# Substitutions in a minibinder against thiamine-phosphate synthase

The target was thiamine-phosphate synthase from Escherichia coli O9:H4.

Target sequence: MYQPDFPPVPFRLGLYPVVDSVQWIERLLDAGVRTLQLRIKDRRDEEVEADVVAAIALGRRYNARLFINDYWRLAIKHQAYGVHLGQEDLQATDLNAIRAAGLRLGVSTHDDMEIDVALAARPSYIALGHVFPTQTKQMPSAPQGLEQLARHVERLADYPTVAIGGVSLARAPAVIATGVGSIAVVSAITQAADWRLATAQLLEIAGVGDE

Starting binder sequence: SSSSSSSSEAVRQIEIAAAIIVYRLLRRLRRRLRRRRGRSSADAAIEAAIERAMRAALKFADDELAQ

The two are predicted to dock like this:
Amino acid sequence: MYQPDFPPVPFRLGLYPVVDSVQWIERLLDAGVRTLQLRIKDRRDEEVEADVVAAIALGRRYNARLFINDYWRLAIKHQAYGVHLGQEDLQATDLNAIRAAGLRLGVSTHDDMEIDVALAARPSYIALGHVFPTQTKQMPSAPQGLEQLARHVERLADYPTVAIGGVSLARAPAVIATGVGSIAVVSAITQAADWRLATAQLLEIAGVGDE
Amino acid sequence: SSSSSSSSEAVRQIEIAAAIIVYRLLRRLRRRLRRRRGRSSADAAIEAAIERAMRAALKFADDELAQ
Repeated sequence: MYQPDFPPVPFRLGLYPVVDSVQWIERLLDAGVRTLQLRIKDRRDEEVEADVVAAIALGRRYNARLFINDYWRLAIKHQAYGVHLGQEDLQATDLNAIRAAGLRLGVSTHDDMEIDVALAARPSYIALGHVFPTQTKQMPSAPQGLEQLARHVERLADYPTVAIGGVSLARAPAVIATGVGSIAVVSAITQAADWRLATAQLLEIAGVGDE
Repeated sequence: SSSSSSSSEAVRQIEIAAAIIVYRLLRRLRRRLRRRRGRSSADAAIEAAIERAMRAALKFADDELAQ
């Protein structure tokens, strides 16, 4: 059933903010978030290493599930909780090295074919996106909507899943109702007028995750 | 006016919340129906009707929330 080739994660990861700074990581941990991702794009390893080190240290301090996006060599070097990869990165990445280092692996998917590719790697969790229109990330395909999300969640049954893409506070209850284990958000927190309130409300809807 | 605009948004939010509640209830009912032993042809018809209603509720919420 759920048989990952990487260390497992709980079925419910809960609220899963994705942010690009250590300051945001610390704020969110202080606010009670326990699953989150550092996502810095278009930089060399040397340019982000200090941020990666600081984020990993904060994650350990709070006993949080902190994932590093893309920078798998740094995640191995500094013993992160896990790594998150997109489809293109899956083929360019030494998955055996990640596995040998004992890191969790999350993989982005956008349709059934990409889910099949991700499942062949037996990751710790599968991200399902994008669900709604969004400006945060350039999309390879049209938004899936709630009906396709619900179908993927049912297909994946006991596998830990994360819904991502255009999930706002208003949309979050409908997303959770599909049975998905987690909601990843970016602008719903980072662009909120009152980010502390937005975080608390999203935690109420999605939870902090199991365990 | 802002009053008229606020009333329309409030009605819209109630309708979305109702669709979500209906979906969750129907999903729970489907789960209970699937667990029953000795299922009849009537049970199969009821399950199909539940699935159509679940799909309609999600489509409504999806259309409203995609804006």

All structures and binding effects below were computed, not measured.

## Trial 1: A57L and K59R

With A57L and K59R in helix 2, the binder's predicted hold on the target tightened. K59 had made no steady contact, whereas R59 lay against target E147 and formed a salt bridge with it. Binder L58 and D62 also gained contacts with E147, and the backbone of binder A66 hydrogen-bonded to target R171. Position 57 had no stable contact before or after, so the new charge pair was the likelier cause, although it was not tested alone. This variant became the baseline.

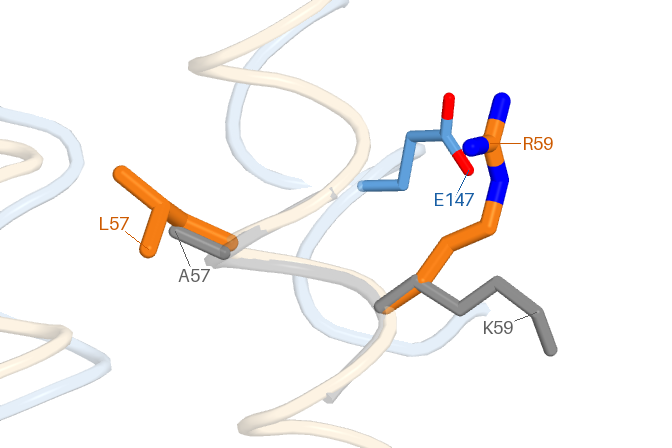
Binder K59R and A57L with target E147, showing old side chains in gray, new ones in orange and target residues in blue. These views use one predicted model apiece and draw its polar contacts as dashes; only those that persist from model to model count as bonds in the text.

## Trial 2: R24N and R30F

R24N with R30F amounted to a major downgrade in predicted binding. In helix 1, R24 had rested against target A177 and R30 had formed a salt bridge with target E154. Phenylalanine cannot pair with a carboxylate, and asparagine has less reach than arginine. Either could have mattered, but the variant could not be placed reliably on the target, and the baseline was kept.

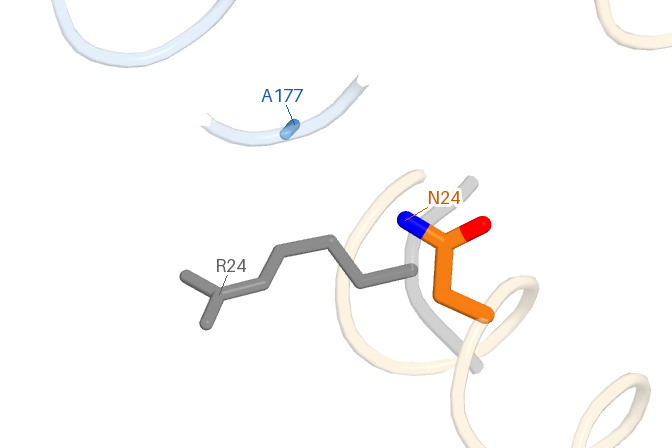
Binder R24N, overlaid on the baseline pose, with target A177.

## Trial 3: R24A and L58Q

For modelled binding, R24A with L58Q was strongly detrimental. Alanine removed most of the side chain that had met target A177, while glutamine put a polar amide where binder L58, in helix 2, had packed against target L146 and E147. Lost nonpolar contact was a plausible cause, though no dependable complex emerged to show it. Neither substitution was retained.

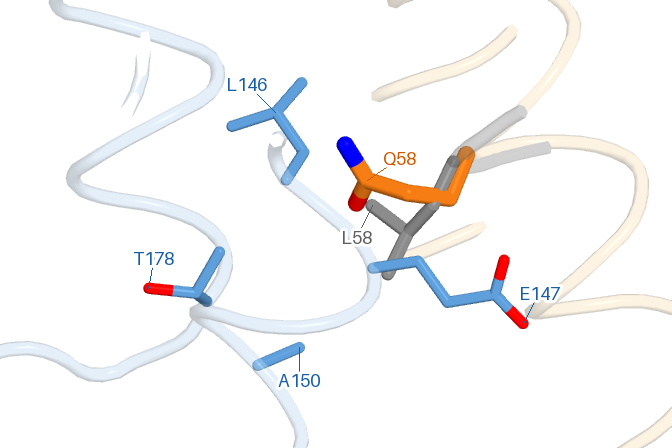
Binder L58Q, overlaid on the baseline pose, with target L146, E147, A150 and T178.

## Trial 4: R24W and L65V

Following R24W and L65V, predicted binding was greatly reduced. Binder L65, near the end of helix 2, had contacted target F132 and R171. The shorter, beta-branched valine may have reached them poorly, or tryptophan may have been too bulky beside target A177. The variant's placement was too uncertain to tell, and the baseline stood.

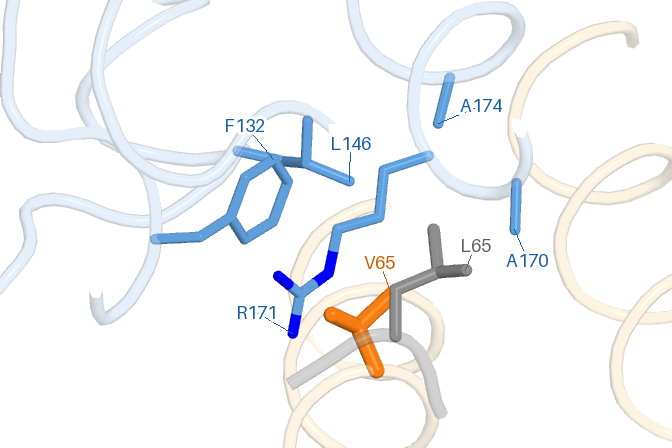
Binder L65V with target F132, L146, A170, R171 and A174.

## Trial 5: R24M and R55Q

R24M and R55Q made essentially no difference to predicted complex formation. M24 lay against target A177 as arginine had, suggesting that a long, flexible side chain could serve there without a charge. In helix 2, Q55 only grazed target E147, against which R55 had packed, at no evident cost. The pair was not carried forward.

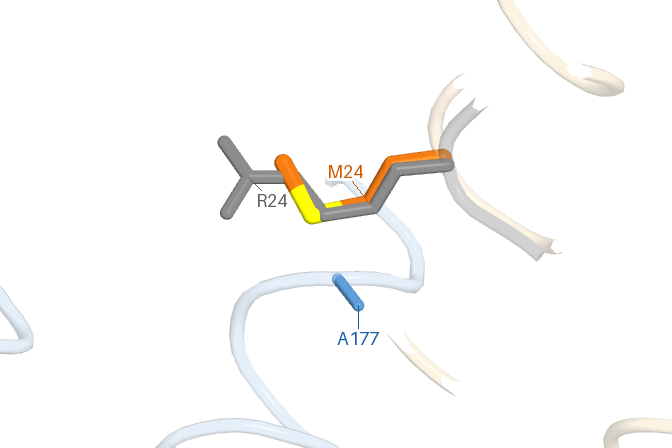
Binder R24M with target A177.

## Trial 6: R30F and L65Q

With R30F and L65Q present, the binder's modelled hold loosened sharply. The pair removed the charge that had met target E154 and placed a polar group at the position facing target F132. No reliable bound arrangement was found, and the baseline was kept. R30F had again accompanied a large loss, but again alongside another interface substitution.

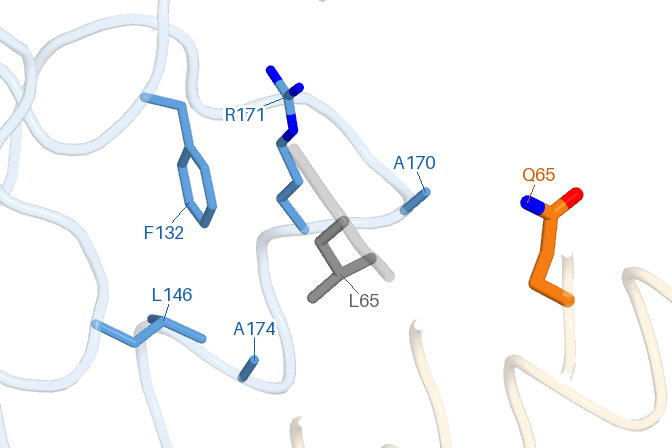
Binder L65Q, overlaid on the baseline pose, with target F132, L146 and R171.

## Trial 7: R27M and R34M

R27M with R34M was a severe downgrade to computed binding. In helix 1, R27 had hydrogen-bonded to the backbone of target A177, and R34 had formed a salt bridge with target E154. Methionine keeps much of arginine's length, but its side chain can make neither interaction, which may explain why no well-defined complex resulted. Both substitutions were dropped.

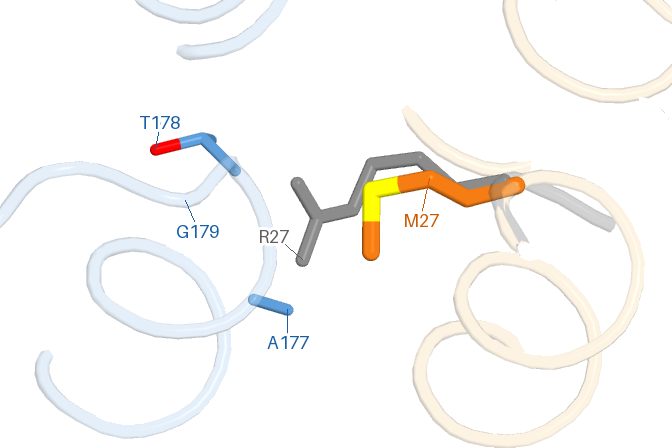
Binder R27M, overlaid on the baseline pose, with target A177, T178 and G179.

## Trial 8: R27K and L58Y

For predicted binding, R27K with L58Y was highly detrimental. Lysine kept the charge but lacked the guanidinium group suited to bonding with the backbone of target A177. Tyrosine brought a large ring to the position where leucine had fitted against target L146 and E147. Without a trustworthy pose, altered hydrogen bonding and crowding both remained possible. The baseline did not change.

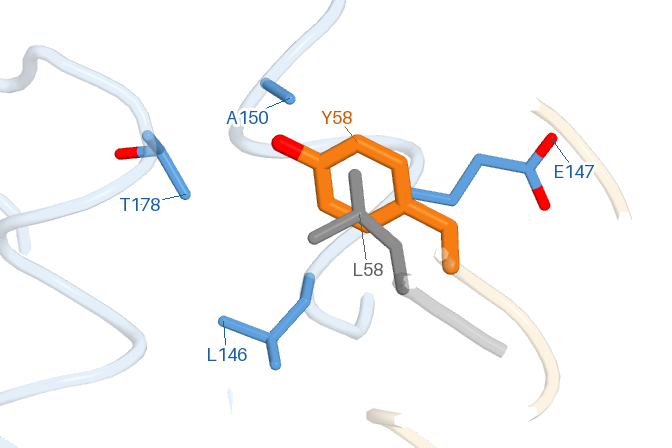
Binder L58Y with target L146, E147, A150 and T178.

## Trial 9: I21A and A56G

Following I21A and A56G, predicted binding was largely unaltered. Neither position 21 in helix 1 nor position 56 in helix 2 touched the target consistently, before or after. The binder apparently tolerated smaller residues there, even though glycine tends to destabilize helices. The substitutions were not adopted.

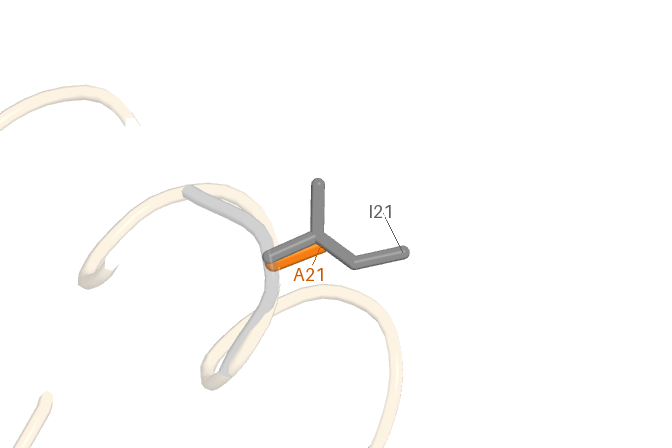
Binder I21A, with no target residue near enough to be drawn.

## Trial 10: D62W and L65F

The consequence of D62W and L65F for modelled complex formation was a large loss. Binder D62, in helix 2, had sat against target G145 and L146 and hydrogen-bonded to the backbone of L146 and E147. A small carboxylate suits the exposed amides at the start of a helix, and tryptophan cannot fill that role. The variant had no reliable pose and was discarded, leaving the effect of L65F itself unknown.

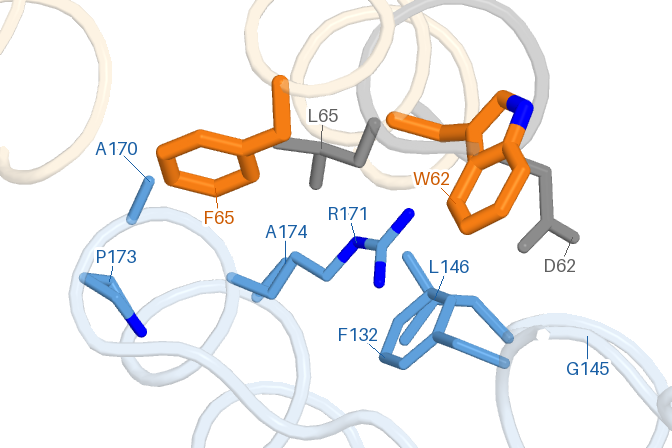
Binder D62W and L65F with target F132, G145, L146 and R171.

## Trial 11: L58V and L65M

Once L58V and L65M were present, the predicted hold on the target was much looser. Both residues stayed hydrophobic, yet the binder could no longer be positioned with confidence. This suggested that shape mattered too, whether at position 58 against target L146 or at position 65 against target F132. The baseline kept both leucines.

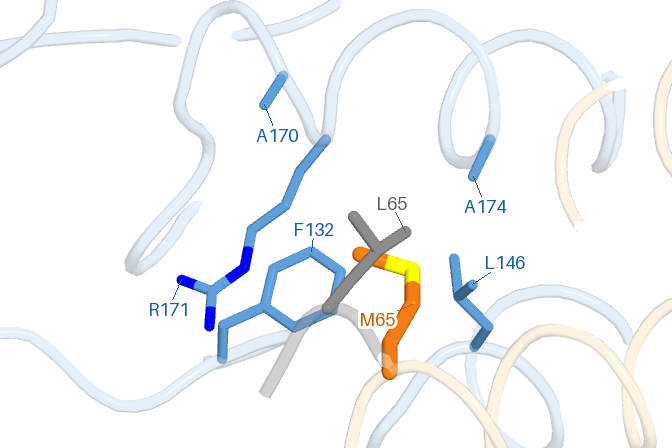
Binder L65M with target F132, L146, A170, R171 and A174.

## Trial 12: L58Q and Q67M

L58Q with Q67M represented a steep downgrade in expected binding. The binder's terminal Q67 had bonded to target R171 through its backbone, which methionine could in principle also do. Loss of leucine packing against target L146 and E147 was therefore the likelier cause, consistent with trial 3. The new contacts could not be established, and the pair was rejected.

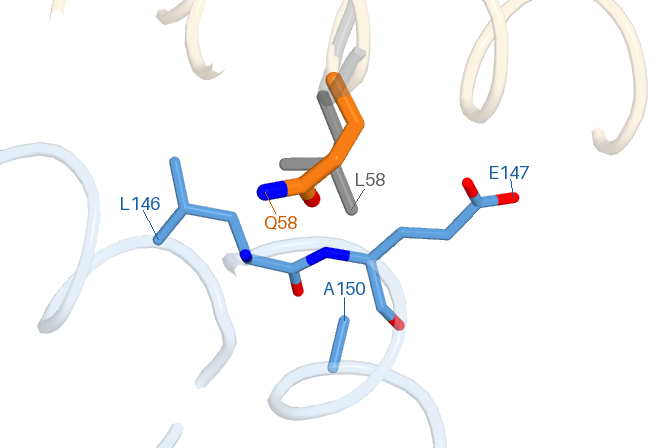
Binder L58Q, overlaid on the baseline pose, with target L146, E147 and A150.

## Trial 13: R27Y and R30K

For computed binding, R27Y with R30K was severely detrimental. The original arginines had engaged the backbone of target A177 and the carboxylate of target E154, respectively. Keeping a positive charge at position 30 did not preserve a credible complex, perhaps because lysine is shorter, or because tyrosine at position 27 was disruptive by itself. The baseline stayed in place.

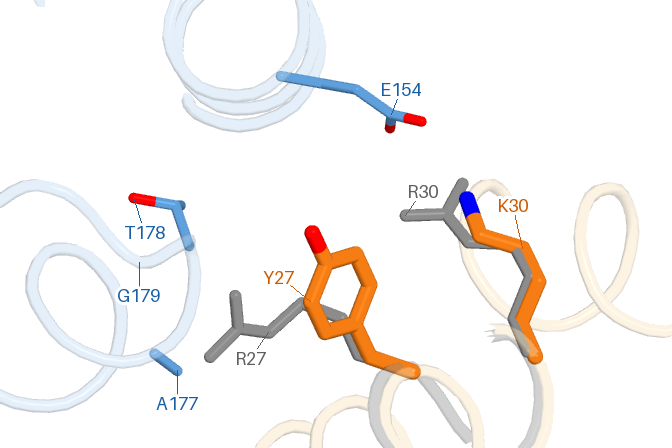
Binder R27Y and R30K, overlaid on the baseline pose, with target E154, A177, T178 and G179.

## Trial 14: R24W and L58H

After R24W and L58H, modelled binding fell steeply. Rigid rings replaced the side chains that had met target A177 and target L146 and E147, and histidine also made position 58 more polar. A poor fit at either site was plausible, but the bound geometry was unresolved. Neither substitution was kept.

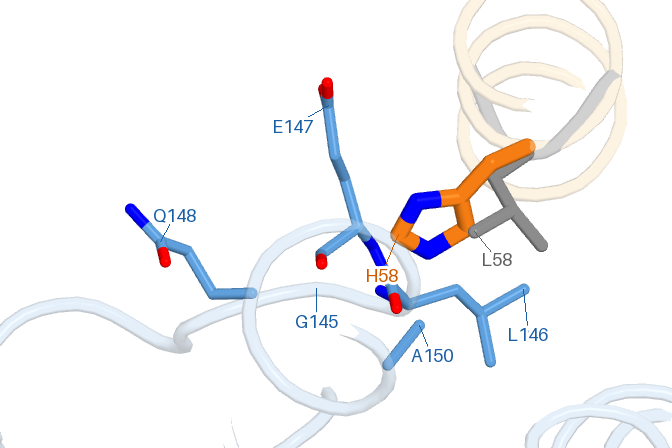
Binder L58H, overlaid on the baseline pose, with target G145, L146, E147 and A150.

## Trial 15: L58D and A61Q

L58D and A61Q produced a large loss in predicted complex formation. Aspartate put a negative charge at a position facing the target's nonpolar L146 and acidic E147, a probable mismatch with both. Glutamine added polar bulk where binder A61 had only brushed L146. The variant lacked a dependable pose, and the baseline was retained.

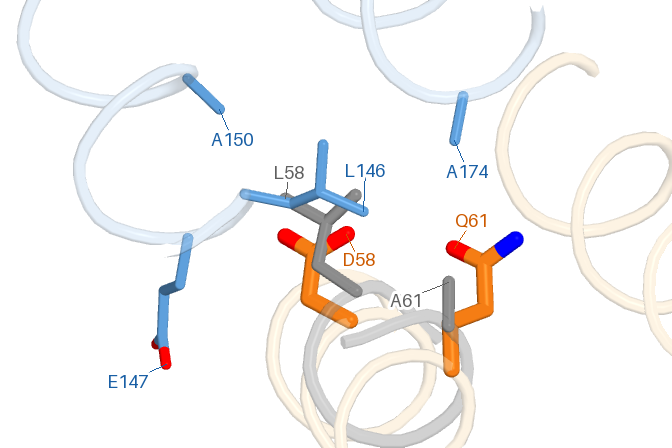
Binder L58D and A61Q, overlaid on the baseline pose, with target L146, E147, A150 and A174.

## Trial 16: R35A and L65Y

With R35A and L65Y in place, the binder's predicted hold tightened. Y65 kept the packing against target F132 and R171 and also reached target L146. Position 35 in helix 1 made no steady contact in either form, so the broader aromatic surface probably accounted for the gain.

There were apparent costs. Binder positions 65 and 66 lost their backbone hydrogen bonds to target R171, binder I20 lost contact with target P173, and binder D62 came close to the like charge of target E147. The variant nevertheless became the baseline.

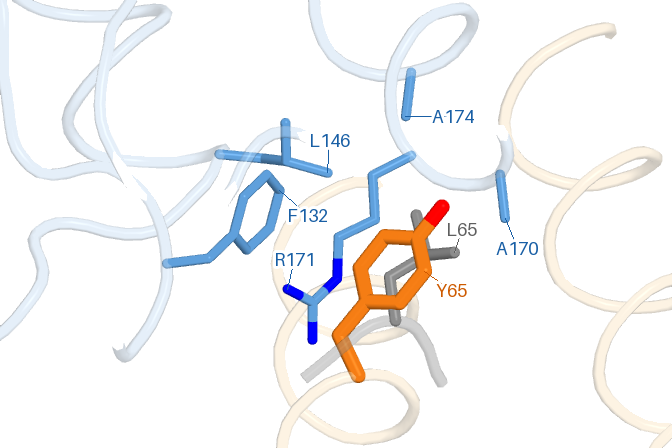
Binder L65Y with target F132, L146, A170, R171 and A174.

## Trial 17: R27I and R55Y

R27I with R55Y was a major downgrade to modelled binding. In the new baseline, binder R27 only skimmed target A177, T178 and G179, and binder R55 only skimmed target E147. These light contacts did not explain so large a loss, and the variant gave no reliable structure to examine. It was not carried forward.

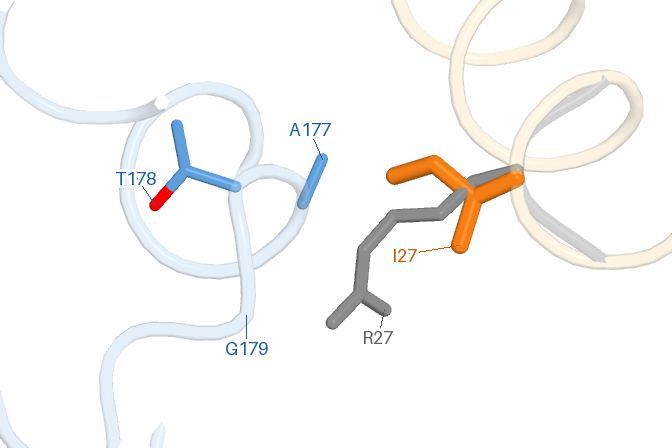
Binder R27I, overlaid on the baseline pose, with target A177, T178 and G179.

## Trial 18: A45R and A61L

For predicted binding, A45R with A61L, both in helix 2, was beneficial. L61 packed against target L146, which alanine had scarcely reached, while position 45 remained without a stable contact. Binder I20 also regained target P173, and binder R27 settled against target T178 and hydrogen-bonded to its backbone. Fuller hydrophobic cover of L146 was the likeliest explanation, although A61L was not isolated. Both substitutions were kept.

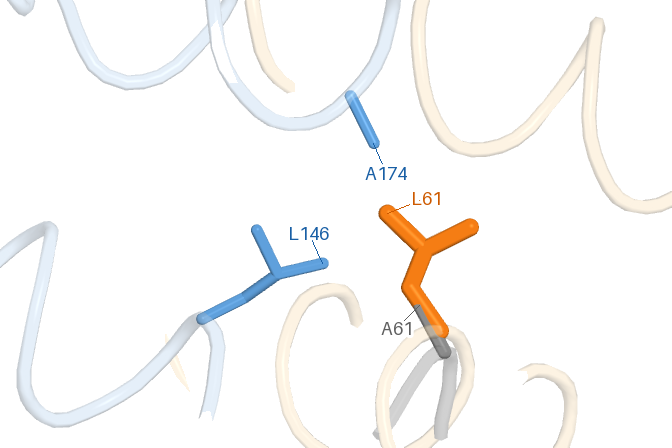
Binder A61L with target L146 and A174.

## Final design: R35A, A45R, A57L, K59R, A61L and L65Y

The best design combined the substitutions of trials 1, 16 and 18. It was predicted to bind far better than the starting design, and its interface was modelled with confidence.

Final binder sequence: SSSSSSSSEAVRQIEIAAAIIVYRLLRRLRRRLRARRGRSSADARIEAAIERAMRALLRFLDDEYAQ

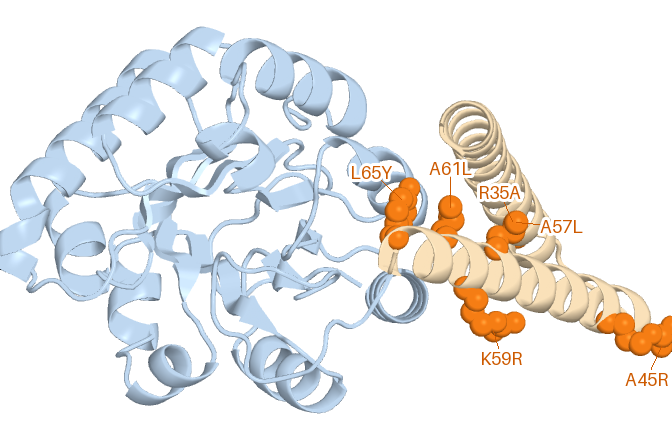
The whole final complex, with the target in pale blue, the binder in pale orange and side chains that differ from the start as orange spheres.

## What the predictions favored

On binder helix 2, the predictions favored hydrophobic cover of target L146: leucines at 58 and 61, and a tyrosine at 65 that in the final model also met target F132, R171 and A174. Beside this patch, they favored aspartate at 62 to bond with the backbone of target L146 and E147, and arginine at 59 to pair with E147.

On binder helix 1, they favored arginines at 27, 30 and 34, all of which formed salt bridges with target E154 in the final model, with R27 also bonding to the backbone of target T178. Binder I20 supplied nonpolar contact with target P173 and A174, while binder Y23 and a long, flexible residue at 24, arginine or methionine, covered target A177.

The predictions argued against replacing those three arginines, putting a bulky residue in place of D62, or exchanging L58 for a polar, charged, aromatic or shorter residue. Because substitutions always came in pairs, these cautions were inferences. Binder position 65 showed their limits: valine, glutamine, phenylalanine and methionine each fared badly alongside another interface substitution, yet tyrosine, paired with a change away from the contacts, improved predicted binding.